Q: How does a nanobody grip a helical surface where greasy side chains lie among charged ones? The target is an Hpt domain-containing protein from Lachnospiraceae.

Target sequence: MTLQELYEKLGGNYEGILERFGKEERIQRFVLLFLKDDSYDLFLGEFEKQNISEAFRAIHTLKGVCMNLGFEALFAPVNEITEALRREDLQKGEEWKESLVSEYKRHIELIRKYERECHGC

Starting nanobody: QVQLVESGGGLVQAGGSLRLSCAASGSISDITEYGWYRQAPGKQRELVAAIMSPSMVLYADSVKGRFTISRDNAKNTVYLQMNSLKPGDTAVYYCNLDASEDREAREYWGQGTQVTVSS

Modelled complex:
């Protein structure tokens, strides 16, 4: 699977990201580093404890990562939760949690598949 | 309005160190990435370092092991510690940041700070 094919399956913005980073190798390095980012797990843990301040910091970090990597499909539920928690609206945040979990899992599974097929990563 | 204020540039002998700072001020929604770029006379602007999160940091190969990027989210400030400077590091260094606004990335640039490394 190529990096462009990965982005097509993710529903991401490959052309915009290539324009931003200029080199496919650099994009690839950041995409693979995403597998090690802790912000999703931190968000879920703090959100389940209803710790709004820490949950917001975590989801806000994840939003920035999604934006910079062009993960538009994951960005959607991430952004909705970010804005809900900015307003301290736990109920609205909860409404988007299932969508976030589904999209995040899908992204991780596809990126791990890409990593296994990318013999020089 | 977002303003980037760079500082820390100057003239230094080869083998010396400099620390660049870039403070972002104004109304910023969500800062998603900081970066340092440089442009030597007659050359294209190149990425030096970028940071999205504590675990997502990139360096240009030419500076890896010598330069360290870091950020202070409480101060909306990014730093570039430059050690073991070489004449080839002479350039104008630009601070860059990306921020989120209504699901669109917005990119901001500083005015640049000169770094000159004498042999």
């Amino acid at each position: 699977m190529t990096l462009q094919e990965l982005y097509e399956k993710l529903g991401g913005n490959y052309e915009g990201i290539l324009e931003r980073f200029g080199k496919e190798e650099r994009i690839q390095r950041f995409v693979l580093l995403f597998l090690k980012d802790d912000s999703y797990d931190l968000f879920l843990g703090e959100f389940e404890k209803q710790n709004i301040s820490e949950a917001f910091r975590a989801i806000h970090t994840l939003k920035g990562v999604c934006m910079n990597l062009g993960f538009e499909a994951l960005f959607a539920p991430v952004n909705e939760i970010t804005e809900a928690l900015r307003r301290e609206d736990l109920q609205k945040g909860e409404e988007w949690k299932e969508s976030l979990v589904s999209e995040y899992k899908r992204h991780i599974e596809l990126i791990r598949k890409y990593e296994r097929e990318c013999h020089g990563c | 309005q977002v303003q980037l204020v760079e500082s820390g540039g100057g003239l230094v002998q080869a083998g010396g160190s400099l620390r660049l700072s870039c403070a972002a001020s104004g109304s910023i929604s969500d800062i998603t990435e900081y970066g340092w770029y440089r442009q030597a006379p007659g050359k294209q602007r190149e990425l030096v370092a970028a940071i999205m999160s504590p675990s997502m940091v990139l360096y240009a190969d030419s500076v890896k092991g010598r330069f360290t990027i870091s950020r202070d989210n409480a101060k909306n400030t990014v730093y570039l510690q430059m050690n073991s400077l070489k004449p080839g590091d002479t350039a104008v260094y630009y601070c860059n940041l990306d921020a989120s606004e209504d699901r669109e990335a917005r990119e901001y640039w500083g005015q640049g700070t000169q770094v000159t490394v004498s042999s």

A: It must cover hydrophobic surface without stranding charges away from water. All structures and outcomes here are computer predictions, not measurements. Numbering runs sequentially along each chain, with no antibody scheme.

Q: What does D98Q do in the binder's CDR3 loop?

A: The starting design has no reliable pose, so Asp98 has no assignable partners. The variant ranks better and becomes the incumbent, the design that further swaps build on. Gln98 rests against target Arg20, though that contact alone doesn't explain the gain.

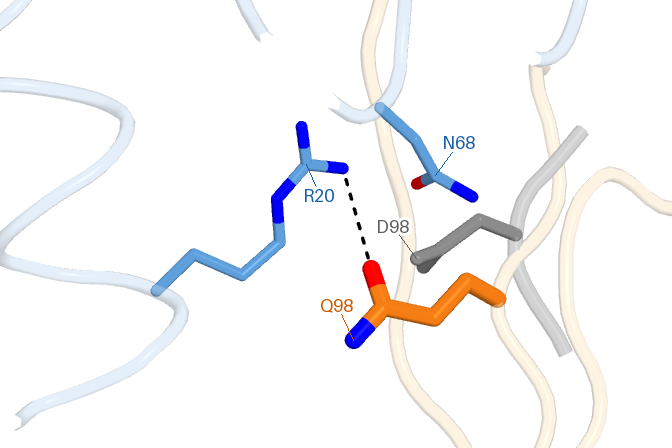
D98Q near target Arg20 and Asn68, with the old side chain gray, the new orange and target residues blue. The close-ups each come from a single predicted structure, whose polar contacts are dashed; the description keeps to bonds found in a majority of the models.

Q: And M52R+R103K?

A: Met52 in CDR2 touches target Phe21, Phe30, Asn68 and Leu69, while Arg103 meets target Phe75. The pair ranks worse, with no dependable pose. Burying charge in a greasy patch may be the cause, but neither swap is isolated.

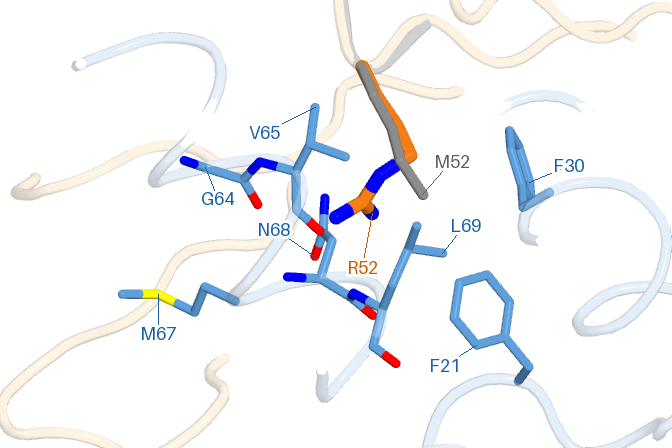
M52R laid onto the earlier pose, among target Phe21, Phe30 and Leu69.

Q: What about S100Y?

A: Ser100 lies against target Met67. The predicted effect is positive, and the swap is kept. Tyr100 retains that contact and hydrogen-bonds to target Arg20 and the Met67 backbone, probably thanks to its longer reach. Binder Ser55 switches its hydrogen bond from target Asp37 to Asp38.

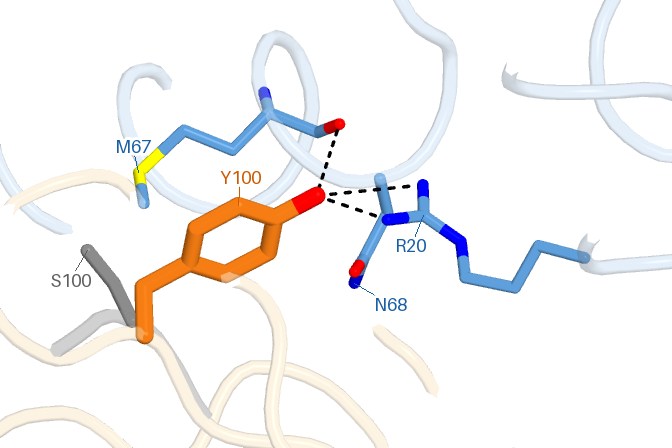
S100Y beside target Arg20, Met67 and Asn68.

Q: How does S53Y fare?

A: Ser53 in CDR2 hydrogen-bonds to target Asp37. The variant ranks far worse. No convincing pose remains, perhaps because a ring cannot fit where the small hydroxyl sits.

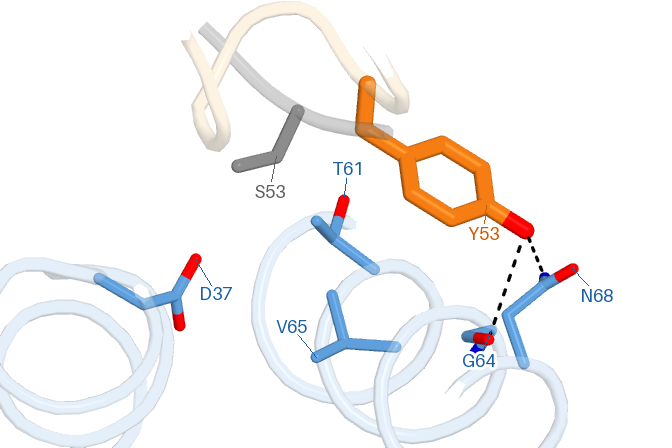
S53Y near target Asp37, Thr61 and Val65.

Q: What follows from D30K in CDR1?

A: Asp30 hydrogen-bonds to target His60 and forms a salt bridge with target Lys63. Reversing its charge is predicted to weaken binding greatly. Lys30 finds no lasting partner and the pose shifts, plausibly through repulsion from that lysine.

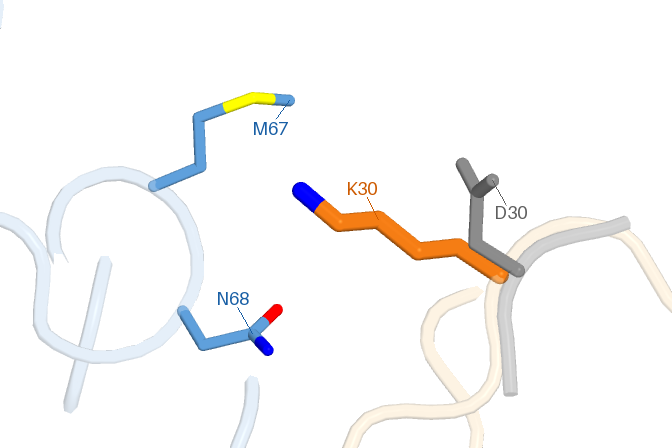
D30K near target Met67 and Asn68, with the old binder laid onto the new pose.

Q: And S53K?

A: This replaces the hydroxyl bonded to target Asp37, and it ranks far worse. Lysine could in principle pair with aspartate, yet no clear pose emerges, suggesting that size matters more than charge here.

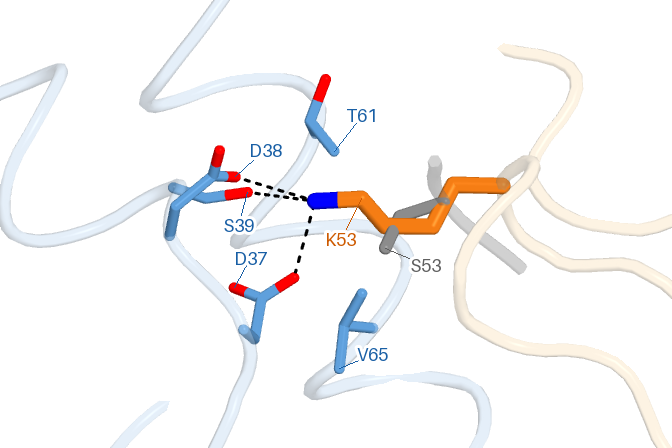
S53K beside target Asp37, Asp38 and Thr61.

Q: What about S53D+Y59R?

A: Ser53 bonds to target Asp37, and the Tyr59 backbone to target Arg29. The predicted effect is strongly negative, leaving the pose uncertain. Asp53 would face another acid, although either swap could be responsible.

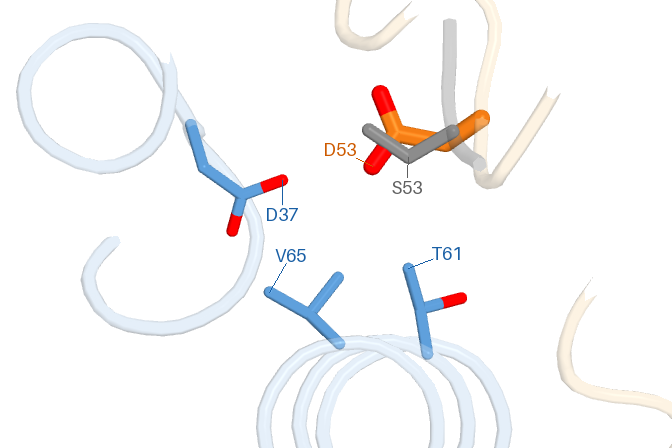
S53D near target Asp37, Thr61 and Val65.

Q: How does M52I+Q98D compare?

A: Met52 occupies the patch around target Phe21 and Phe30, and Gln98 touches target Arg20. The variant ranks far worse. Ile52 reaches only target Val65 and Asn68, while Asp98 forms a salt bridge with target Arg20. Lost aromatic packing may outweigh that pairing, but the reversion also undoes an earlier gain.

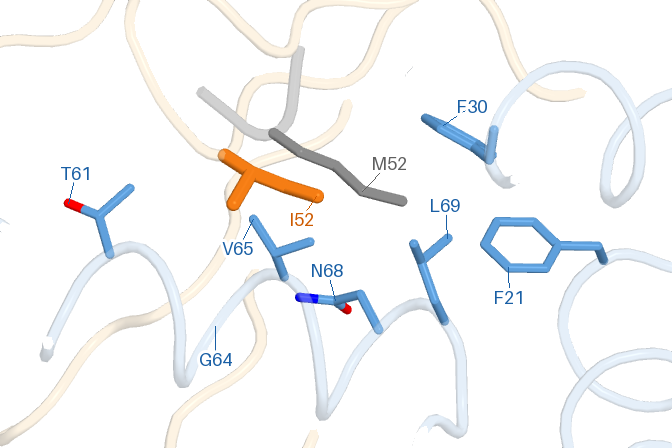
M52I among target Phe21, Phe30, Val65 and Asn68.

Q: What happens with D30N+S53F+S55T+V57L?

A: Asp30 engages target His60 and Lys63, the serines bond to target Asp37 and Asp38, and Val57 grazes target Leu33. Together the swaps rank far worse and give no trustworthy pose. Bulk at binder position 53 is again a suspect, though not isolated here.

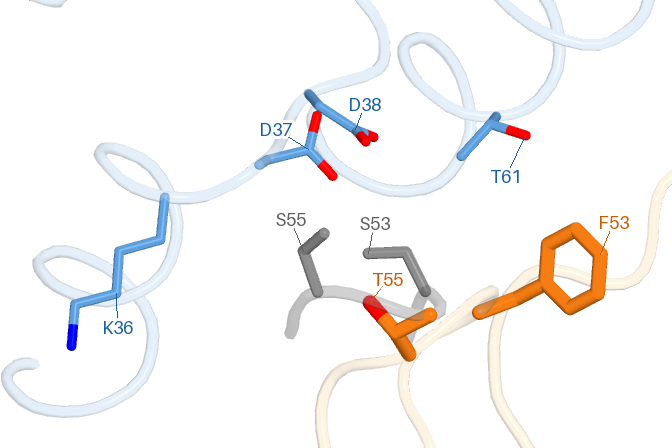
S53F+S55T near target Lys36, Asp37 and Asp38.

Q: And T32D+Y100K?

A: Thr32 in CDR1 touches target Gly64 and bonds to target Asn68; Tyr100 links target Arg20 and Met67. Binding is predicted to weaken sharply, and no pose is secure. Losing the ring, or placing lysine near arginine, might contribute.

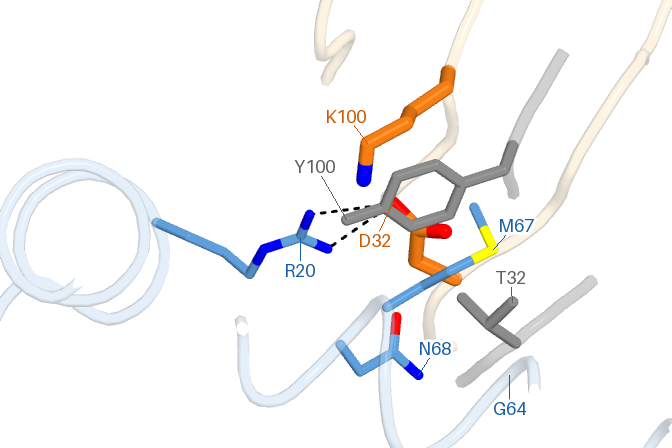
T32D+Y100K beside target Arg20, Gly64, Met67 and Asn68.

Q: What does T32G+S55H do?

A: Thr32 sits against target Gly64 and Asn68, and Ser55 bonds to target Asp38. This variant ranks far better and becomes the incumbent. His55 keeps the bond and leans on target Lys36 and Asp38. Gly32 only brushes the target, but binder Ile31 now meets target His60 and Met67, its backbone bonding to target Asn68. Binder Asp30 loses its links to target His60 and Lys63. Glycine may let the loop settle differently, though the credit belongs to the pair.

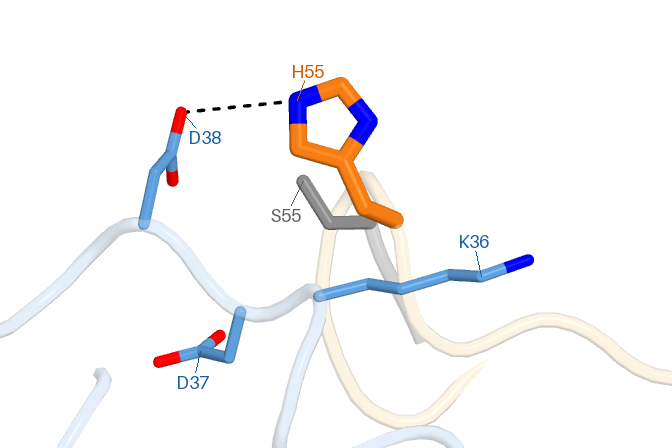
S55H beside target Lys36, Asp37 and Asp38.

Q: What about L58Q+R103E?

A: Leu58 in CDR2 covers target Arg29, Phe30 and Leu33, while Arg103 now pairs with target Glu72. The predicted effect is negative. Gln58 bonds to the target Arg26 backbone but leaves target Leu33, and Glu103 has no stable partner. Reduced hydrophobic cover or the broken salt bridge could explain it.

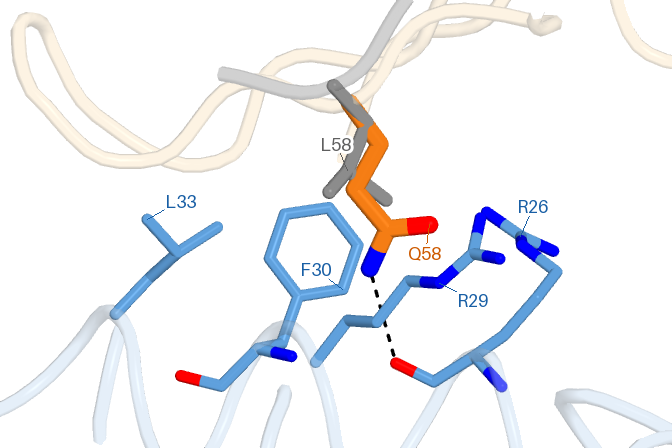
L58Q against target Arg26, Arg29, Phe30 and Leu33.

Q: How does G32R fare?

A: Gly32 just skims target Asn68. Arginine ranks far worse. It reaches target Met67 and Asn68, but binder Ile31 loses its packing and backbone bond, so the added side chain seems to displace its neighbour.

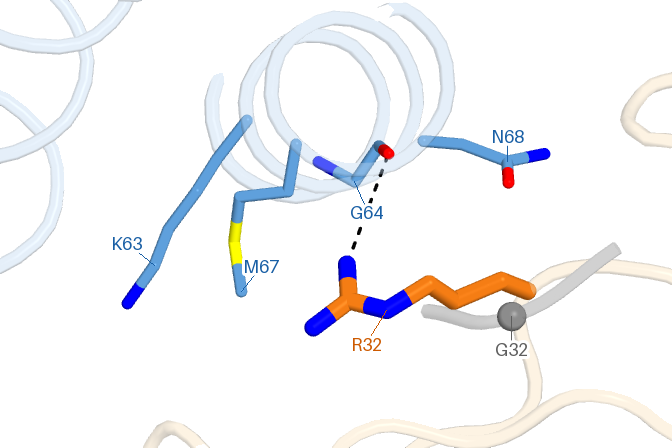
G32R near target Gly64, Met67 and Asn68.

Q: And Y100S?

A: In this incumbent, Tyr100 lies along target Gly16, Ile17 and Arg20, bonding to target Asn13 and, through its backbone, Asn68. The reversion is predicted to weaken binding greatly. Ser100 touches only target Met67, and binder Ile31 loses its backbone bond, suggesting that the ring also helps seat CDR1.

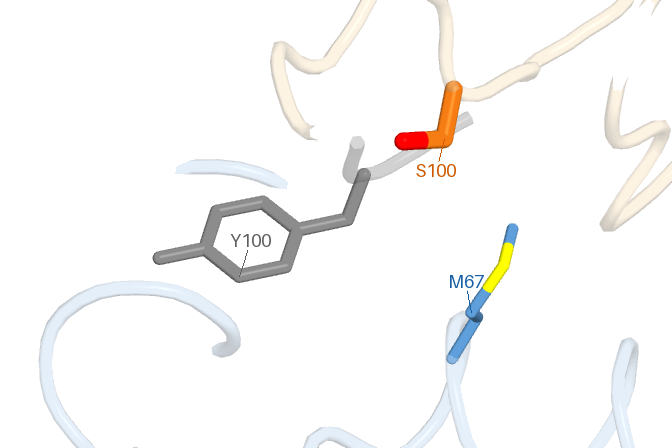
Y100S near target Met67, with the old binder laid onto the new pose.

Q: What comes of G32S+H55S+Q98D+Y100H?

A: Gly32 skims target Asn68, His55 holds target Lys36 and Asp38, and Gln98 and Tyr100 both engage target Arg20. The variant ranks far worse. The Ser32 backbone bonds to target Asn68 and Asp98 touches target Arg20, but Ser55 and His100 make only glancing contact, and binder Ile31 loses its hold. Several losses probably add up.

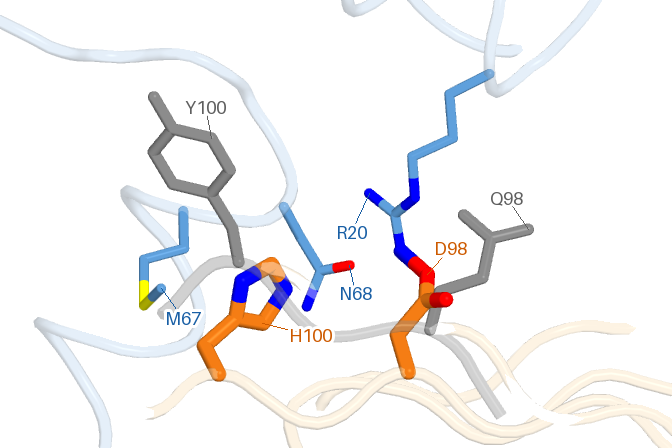
Y100H+Q98D near target Arg20, Met67 and Asn68, with the old binder laid onto the new pose.

Q: What about G32F?

A: Gly32 offers only its faint touch on target Asn68. The predicted effect is strongly negative. Phe32 presses against target Gly64, Met67 and Asn68, yet binder Ile31 loses the same contacts as with arginine. That points to bulk rather than charge.

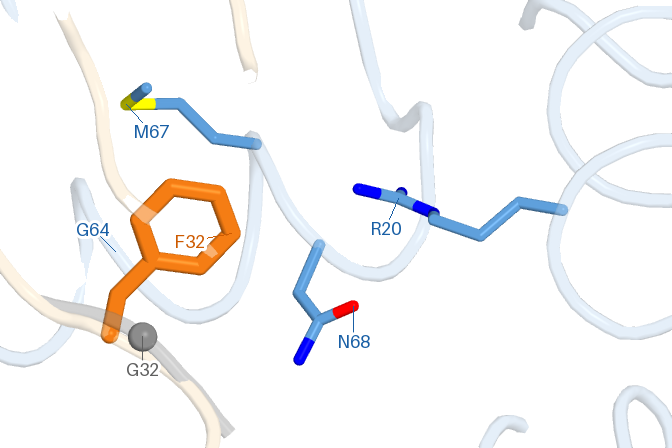
G32F beside target Gly64, Met67 and Asn68.

Q: How does I28D+I31M+E33L+A105P compare?

A: Ile28 has no regular partner, and Ile31 touches target His60 and Met67. Glu33 meets target Phe30 and forms salt bridges with target Arg20 and Arg26; Ala105 also touches that Arg20. The set is predicted to strengthen binding and is carried forward. Met31 spans target His60, Lys63 and Gly64, keeping the backbone bond, while binder Leu33 covers target Phe21 and Phe30. Asp28 and Pro105 make no persistent contact, and binder Tyr100 trades target Asn13, Gly16 and Ile17 for Met67. Better hydrophobic cover may repay the lost salt bridges, but no swap is isolated.

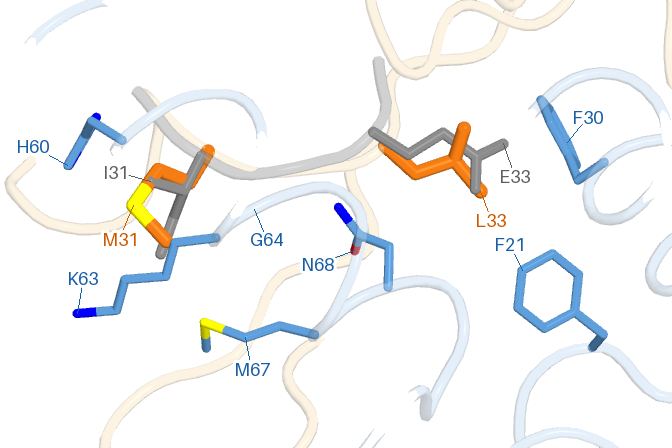
I31M+E33L among target Phe21, Phe30, His60 and Lys63.

Q: And L33V+V57N?

A: Binder Leu33 covers target Phe21 and Phe30, while Val57 grazes the target's own Leu33. The ranking is essentially unchanged, so the incumbent stays. Val33 touches target Phe30 and Asn68, and Asn57 remains peripheral. A smaller hydrophobe apparently serves, at least in this pairing.

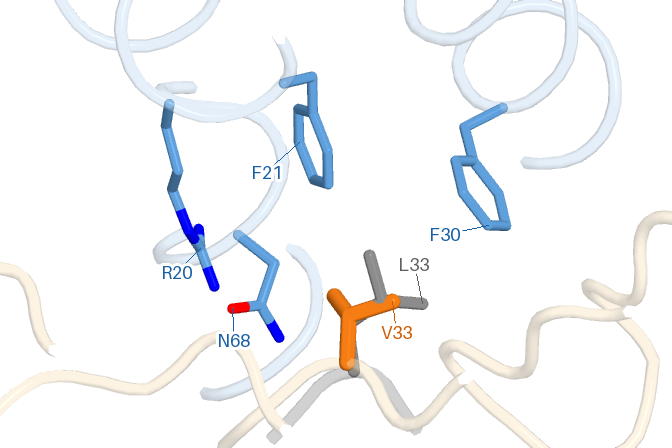
L33V near target Phe21, Phe30 and Asn68.

Q: Which design is best overall?

A: The one carrying I28D+I31M+T32G+E33L+S55H+D98Q+S100Y+A105P, which ranks far better than the start and has a confidently predicted interface.

Its sequence: QVQLVESGGGLVQAGGSLRLSCAASGSDSDMGLYGWYRQAPGKQRELVAAIMSPHMVLYADSVKGRFTISRDNAKNTVYLQMNSLKPGDTAVYYCNLQAYEDREPREYWGQGTQVTVSS

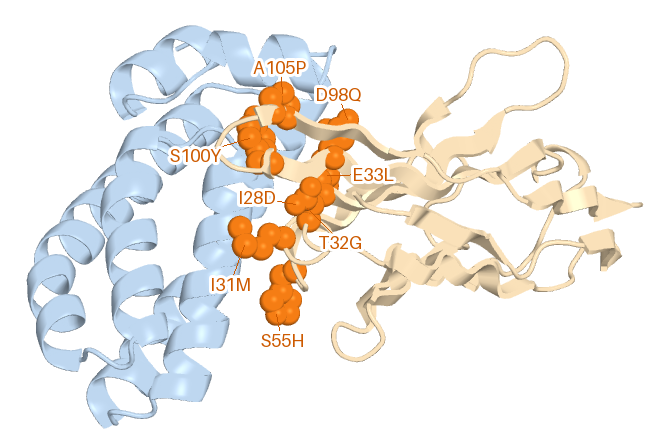
The final complex, target pale blue and binder pale orange, with side chains that differ from the start as orange spheres.

Q: What does this target want from a binder?

A: The predictions favor hydrophobic cover around target Phe30, supplied by binder Leu33, Ala50, Met52, Met56 and Leu58. Neutral hydrogen-bonding groups surround it: binder Ser53 and His55 meet target Asp37 and Asp38, while binder Gln98, Tyr37 and the Tyr59 backbone meet target Arg20, Arg26 and Arg29, respectively. They also favor tyrosine at binder position 100, against target Arg20 and Met67, and glycine at 32, which seems to let a hydrophobic residue 31 settle and bond through its backbone to target Asn68.

On the binder, they argue against bulk at 32 or 53, lysine at 30 and serine at 100. Less certainly, since those swaps come in combinations, they disfavor replacing Met52 or making Leu58 polar.